Side-chain swaps in a minibinder against a Segetibacter protein

The target was the Segetibacter alkyl hydroperoxide reductase subunit C/thiol specific antioxidant domain-containing protein.

Target sequence, possibly a single domain: MSEEKIQLPDFLIAELYKGSLVDLQTFNSDTDYSKTEEKSLEVREPIATTQKISFLGENKKGVIVIVYQLDAVFLKEEDLAFLTNILKACQLNLADIAIINLSKQEIDYNTLQEQLTSKTILLFDVEPSALKLPFMIPAFQAQKFSGSTIMVAPSLSLINKAGSEGKLLKTKLWTSLKVVFDL

Starting binder: SAAENRRDALRFIRRMLRKSKDPGERRMLRRFERLVREAPDEELERVIKEQYMQVYLYRERKAAQ

This is the structural model for those sequences.
């Protein structure tokens, strides 16, 4: 058991002690990922053969961030602010990454690899099966696959919450990111 | 849909405006809001991505000072 979290960056410490003014976001916990059940439409080409993946950022360092947020074009403002602060501690900025909201588009891992450099893939509240990958990754653990390092984590909204649960999750996220980015 | 994206983008911008105290950032966010409101459906995503990057880069420059 860790007695002292000594190596948290100052911004994460500030995030851990956010005031009680933090709004209580209602978590959209319906995990019912709406899927189309169109039968027998056996097109051999991937669905994104001509469609560009919609993402925020410029992916200059091949860091892909995948989220699932129904009421956002890419990511809710609070979660994006939190994400960019964490990534800044990893010496990354928004131009280095690509943020993809899977609620707005359907892609698979092969399509992602064809269109974007994908050295690192961070899945927030998204399972590898959403990219049609055949394996599972425990939360806050990473797995190498086909030239990518893939990590799964809880939603950014849950990690960003104030209180003891959010503090624990922020610590787990930071520890995992240090491993993923060799910090 | 374009209508959903416009609604979601406007909500996003309003939340940023509610928290922003920097006059320069607020001017950029008001321009962002206007451009999103006025953009044709086929230009909407491009406008959102471009304006967001401009606001982000502004914030980064301010933080580096």
């Amino acid at each position: 058991m860790s007695e002292e979290k000594i190596q948290l960056p100052d911004f994460l410490i500030a995030e851990l002690y956010k005031g009680s003014l933090v709004d209580l976001q209602t978590f959209n916990s319906d995990t019912d990922y709406s899927k189309t059940e169109e039968k027998s439409l056996e097109v051999r080409e991937p669905i994104a053969t001509t469609q560009k993946i919609s993402f925020l950022g410029e992916n200059k360092k091949g860091v892909i961030v995948i989220v699932y947020q129904l009421d956002a074009v890419f990511l809710k403002e609070e979660d994006l602010a939190f994400l960019t602060n964490i990534l800044k501690a990893c010496q990354l900025n928004l131009a280095d990454i690509a943020i993809i909201n899977l609620s707005k588009q359907e892609i698979d891992y092969n399509t992602l690899q064809e269109q974007l450099t994908s050295k690192t893939i961070l899945l927030f509240d998204v399972e590898p099966s959403a990219l049609k990958l055949p394996f599972m990754i425990p939360a806050f653990q990473a797995q190498k696959f086909s030239g990518s390092t893939i990590m799964v984590a809880p939603s950014l909204s849950l990690i960003n919450k104030a209180g003891s649960e959010g503090k624990l999750l922020k610590t787990k996220l930071w520890t995992s990111l240090k491993v993923v980015f060799d910090l | 849909s374009a209508a959903e994206n416009r609604r979601d983008a406007l909500r996003f911008i309003r939340r940023m405006l509610r928290k922003s105290k920097d006059p320069g950032e607020r001017r950029m966010l008001r321009r962002f809001e206007r451009l999103v409101r006025e953009a044709p459906d086929e230009e909407l995503e491009r406008v959102i991505k471009e304006q967001y990057m401009q606001v982000y880069l502004y914030r980064e420059r301010k933080a580096a000072q």

All structures and binding effects described here were predicted by computation, and none was measured.

The first mutant, Val55Lys + Ala64Ser, was predicted to bind far more weakly than the starting design, which remained the incumbent. Neither position, both on binder helix 3, had made steady contact with the target, so the contacts did not explain why the mutant could not be placed reliably.

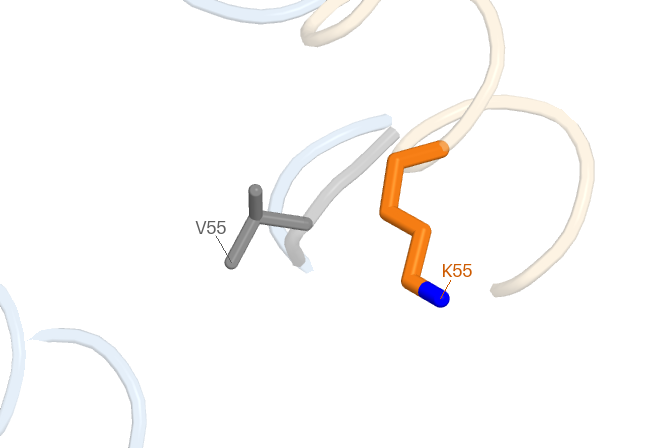
Val55Lys overlaid on the earlier pose, with the old side chain gray and the new orange; target residues, blue elsewhere, are too distant to appear. In every panel, a dashed line is a polar contact in that particular model; a bond that most other predictions lack is treated as absent in the text.

Phe12Leu + Arg18Ile, on helix 1, was expected to hurt badly. Phe12 had rested against target Lys76, Glu77 and Leu80, whereas Arg18 had no regular partner, and the mutant found no convincing binding mode. Losing the ring was a plausible cause, though the swaps were not separated.

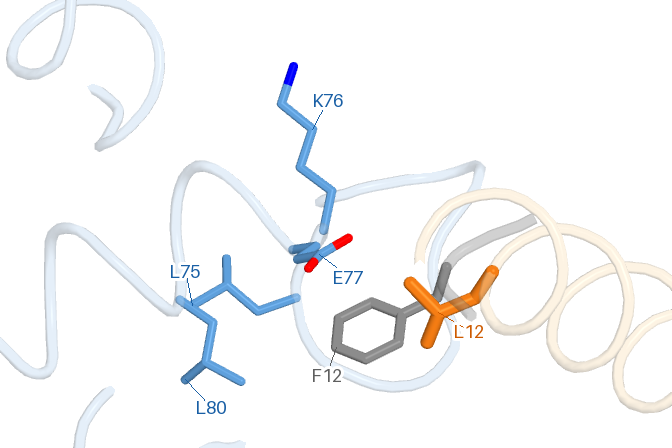
Phe12Leu beside target Leu75, Lys76, Glu77 and Leu80.

With Phe12Lys alone, predicted binding was also much weaker. No dependable complex emerged, even though target Glu77 offered an opposite charge. The site probably disfavored a positive group so near target Lys76 and the nonpolar Leu80.

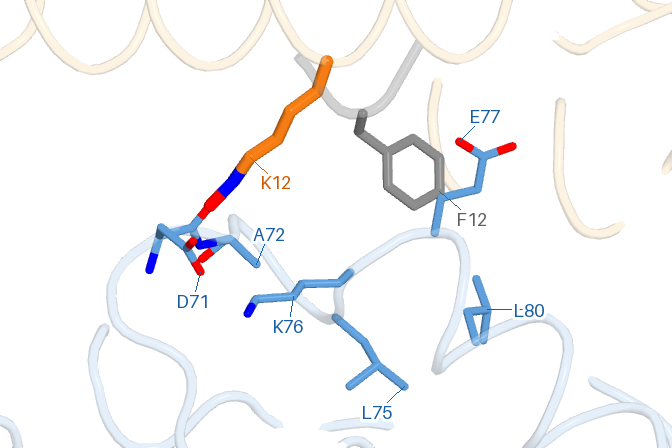
Phe12Lys with target residues including Lys76, Glu77 and Leu80.

On helix 3, Tyr52Leu + Met53Phe was expected to hurt severely. Tyr52 had lain against target Leu56, Leu80 and Leu94, and Met53 against Glu58 and Leu94. The mutant had no clear docking position, perhaps because leucine could not span that hydrophobic patch, although the phenylalanine could also have been responsible.

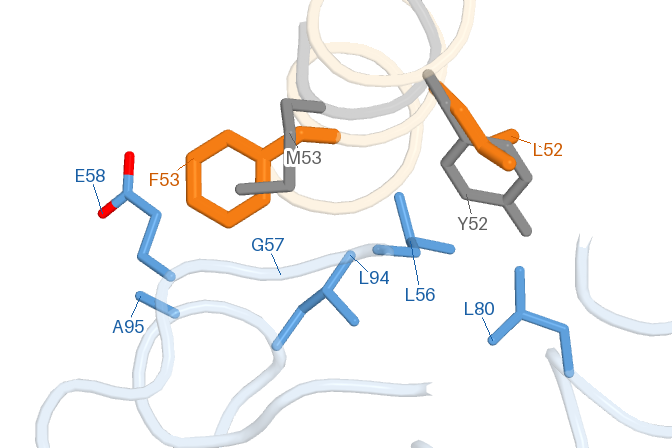
Tyr52Leu + Met53Phe among target Leu56, Glu58, Leu80 and Leu94.

The Arg18Asp + Lys19Gln mutant was predicted to bind more weakly. Lys19 had formed salt bridges with target Glu77 and Glu78, while glutamine only grazed Glu77, and position 18 still had no lasting contact. Removing positive charge and adding an acid likely suited this acidic stretch poorly.

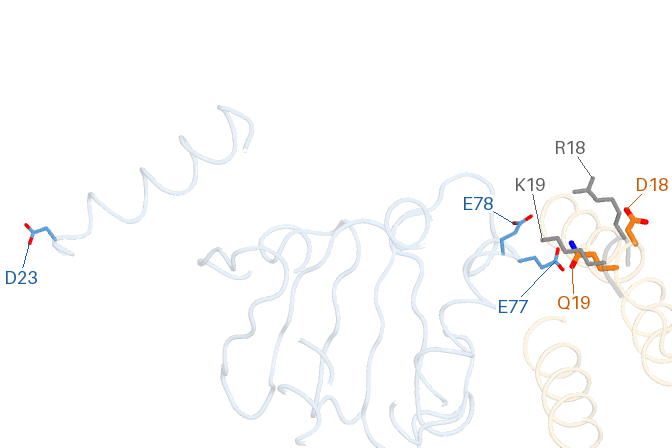
Arg18Asp + Lys19Gln with target Asp23, Glu77 and Glu78.

Asp8Leu + Phe12Tyr was expected to help, and this mutant became the incumbent. Leu8 kept the aspartate's packing against target Asp71 and Ala72, giving up a salt bridge to Lys104 but removing a negative charge from beside Asp71. Tyr12 still met target Lys76 and Glu77, though no longer Leu80. Elsewhere, binder Arg11 gained a salt bridge to target Asp71, and binder Tyr52 traded target Leu94 for Phe74. Relief of repulsion may have contributed, but neither swap was tested alone.

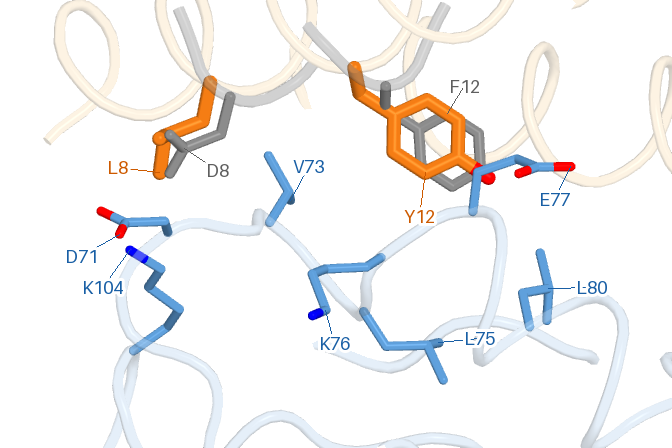
Asp8Leu + Phe12Tyr near target Asp71, Lys76, Glu77, Leu80 and Lys104.

Adding Met53Trp gave a mutant predicted to bind far more tightly, and it took over as incumbent. Methionine had by then touched only target Leu94, whereas tryptophan reached Glu58, Leu94 and Ala95. The binder shifted, and its Tyr52 gained a hydrogen bond to the backbone of target Leu75. The broad indole presumably covered this surface better than a slender, flexible chain.

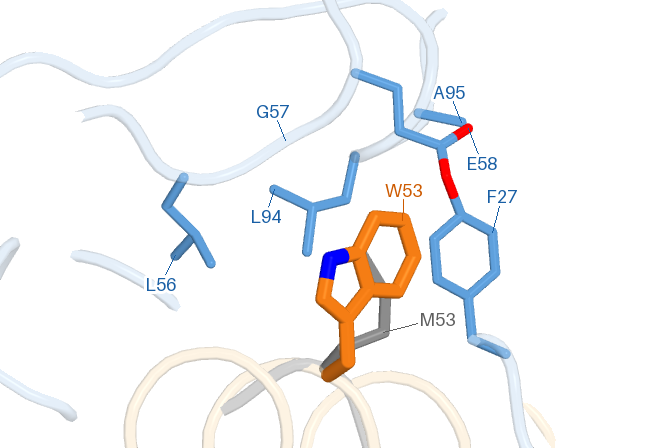
Met53Trp, with the old binder overlaid on the new pose, near target Gly57, Glu58, Leu94 and Ala95.

Arg15His + Lys62Ala left predicted binding about the same and was not kept. The pose moved, and histidine replaced the arginine's salt bridge to target Glu78 with a hydrogen bond, which may have been an adequate substitute. Position 62 had no steady partner before or after.

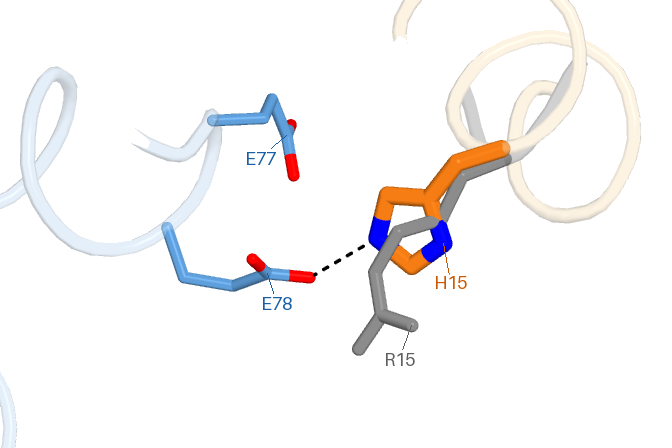
Arg15His beside target Glu77 and Glu78.

For Glu4Val + Arg15Gln, the prediction was weaker binding. Salt bridges from binder Glu4 to target Lys104 and from binder Arg15 to target Glu78 both disappeared, the binder moved, and neither new side chain held a contact. Losing both charge pairs probably loosened helix 1.

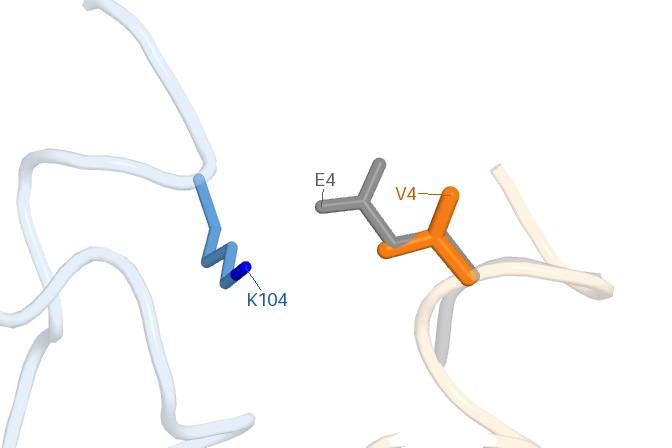
Glu4Val with target Lys104.

Tyr58Glu + Ala63Arg was expected to hurt greatly. The mutant could not be confidently positioned, yet neither original helix 3 residue had consistently touched the target. The contacts offered no explanation.

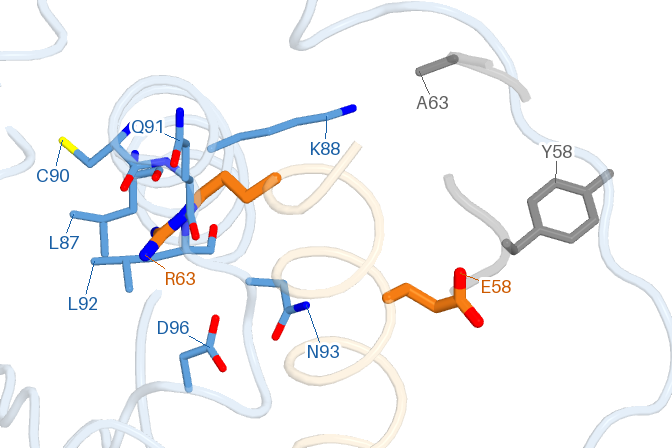
Tyr58Glu + Ala63Arg overlaid on the earlier pose, near target Leu87, Lys88, Gln91, Asn93 and Asp96.

The Arg15Tyr + Tyr52Gln mutant was predicted to bind much more weakly. It gave no credible complex, having removed both the arginine paired with target Glu78 and the tyrosine that lay against target Leu56, Phe74 and Leu80 and bonded to the Leu75 backbone. A polar glutamine seemed ill suited to that greasy patch, though either swap could have mattered.

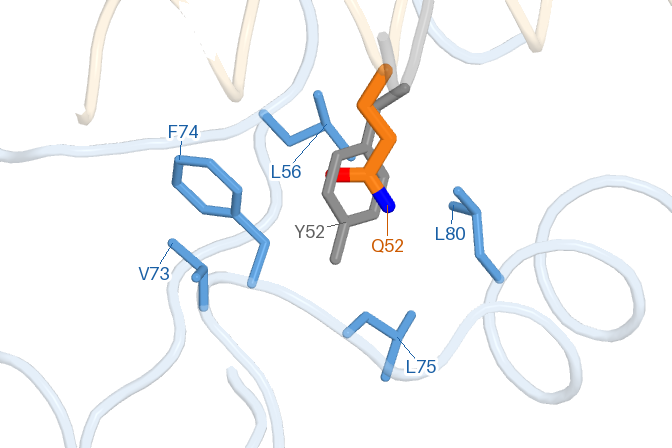
Tyr52Gln among target Leu56, Val73, Phe74, Leu75 and Leu80.

Arg11Lys + Tyr52His was likewise expected to hurt heavily. Lysine preserved the charge that had paired with target Asp71, and histidine preserved a ring, but no well-defined pose resulted. As with leucine and glutamine, the smaller residue at 52 may have failed to supply tyrosine's reach and packing, although the companion swap again left this uncertain.

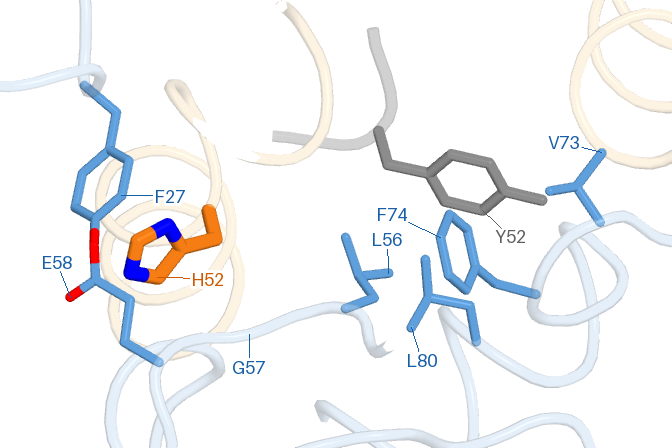
Tyr52His overlaid on the earlier pose, near target Leu56, Val73, Phe74 and Leu80.

Val55Lys, now tried alone on the incumbent, made predicted binding far weaker. Valine still had no steady target contact, and the lysine mutant again lacked a reliable placement. This swap was therefore sufficient here, possibly because a charge disturbed the binder's own packing, something the interface contacts could not show.

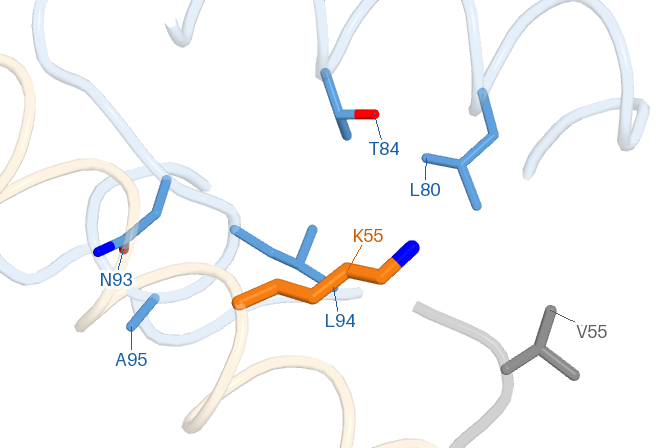
Val55Lys overlaid on the earlier pose, with target Leu80, Thr84, Asn93, Leu94 and Ala95.

The Asn5Asp + Tyr12Met mutant was predicted to bind more tightly and became the incumbent. Asp5 stayed against target Val73 and added a salt bridge to Lys104, while Met12 kept target Glu77 but let go of Lys76. As the pose adjusted, binder Tyr52 gained a hydrogen bond to the backbone of target Phe74. The credit could not be divided, but position 12 evidently did not need a ring in this setting.

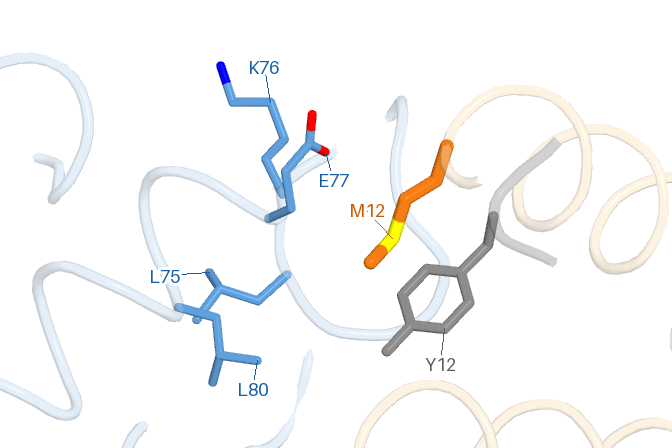
Tyr12Met beside target Leu75, Lys76, Glu77 and Leu80.

Glu4Arg + Glu50Ser was expected to hurt substantially. Glu4 by now only brushed target Lys104, and Glu50 had no regular partner, so lost contacts hardly accounted for the absence of a trustworthy pose. Repulsion between the arginine and Lys104 was one possibility.

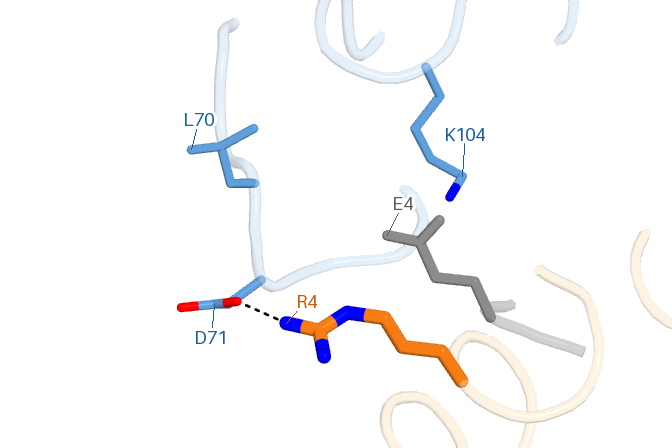
Glu4Arg with target Leu70, Asp71 and Lys104.

Met16Leu made essentially no difference to predicted binding, and the incumbent stood. Leucine leaned on target Glu77 as methionine had. The binder shifted and its Arg15 lost the salt bridge to target Glu78, suggesting that this bridge was not indispensable by itself.

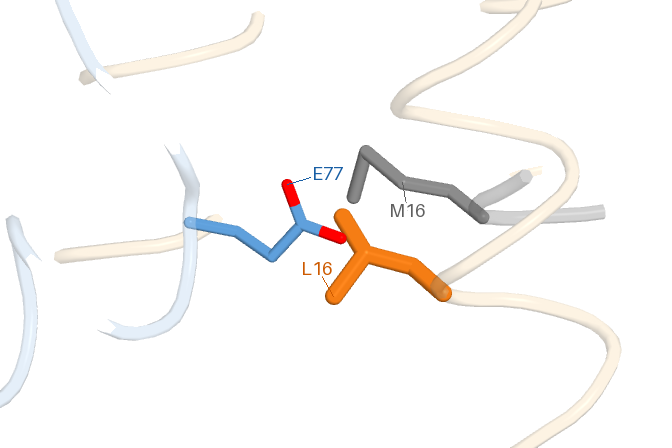
Met16Leu beside target Glu77.

The best design carried Asn5Asp + Asp8Leu + Phe12Met + Met53Trp. It had a confidently modelled interface and was predicted to bind far more tightly than the start.

Final binder: SAAEDRRLALRMIRRMLRKSKDPGERRMLRRFERLVREAPDEELERVIKEQYWQVYLYRERKAAQ

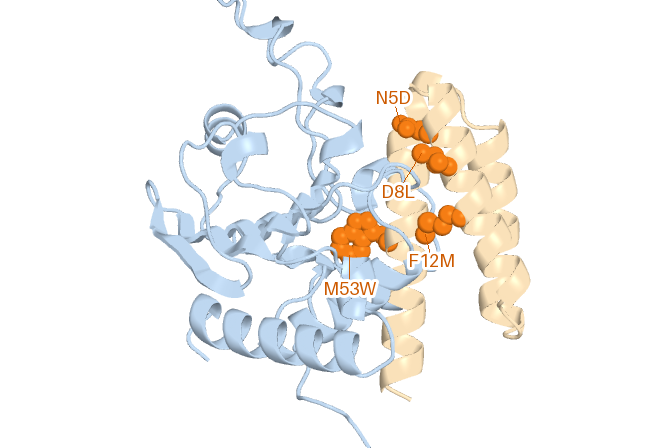
The final complex, with the target pale blue, the binder pale orange and side chains that differ from the start as orange spheres.

Against this target, the predictions favored large aromatic residues on binder helix 3. Trp53, the only swap to help on its own, covered target Gly57, Glu58, Leu94 and Ala95. Tyr52 combined packing against target Leu56, Phe74 and Leu80 with hydrogen bonds to the backbone of Phe74 and Leu75. Tyr56, never varied, added contacts with target Thr84 and Leu94.

On helix 1, the favored pattern matched the target's local charges: an acid at 5 for target Lys104, a nonpolar residue at 8 beside Asp71, and basic residues at 15 and 19 facing Glu78, with histidine tolerated at 15. Tyrosine or methionine served at 12, each introduced with another swap, and methionine or leucine at 16.

The predictions argued most directly against lysine at binder position 12 or 55. Paired swaps also cautioned against smaller residues at 52, leucine at 12, arginine at 4, stripping the positive charge from 18 and 19, and Tyr58Glu + Ala63Arg. A position without steady target contact was not necessarily free to change.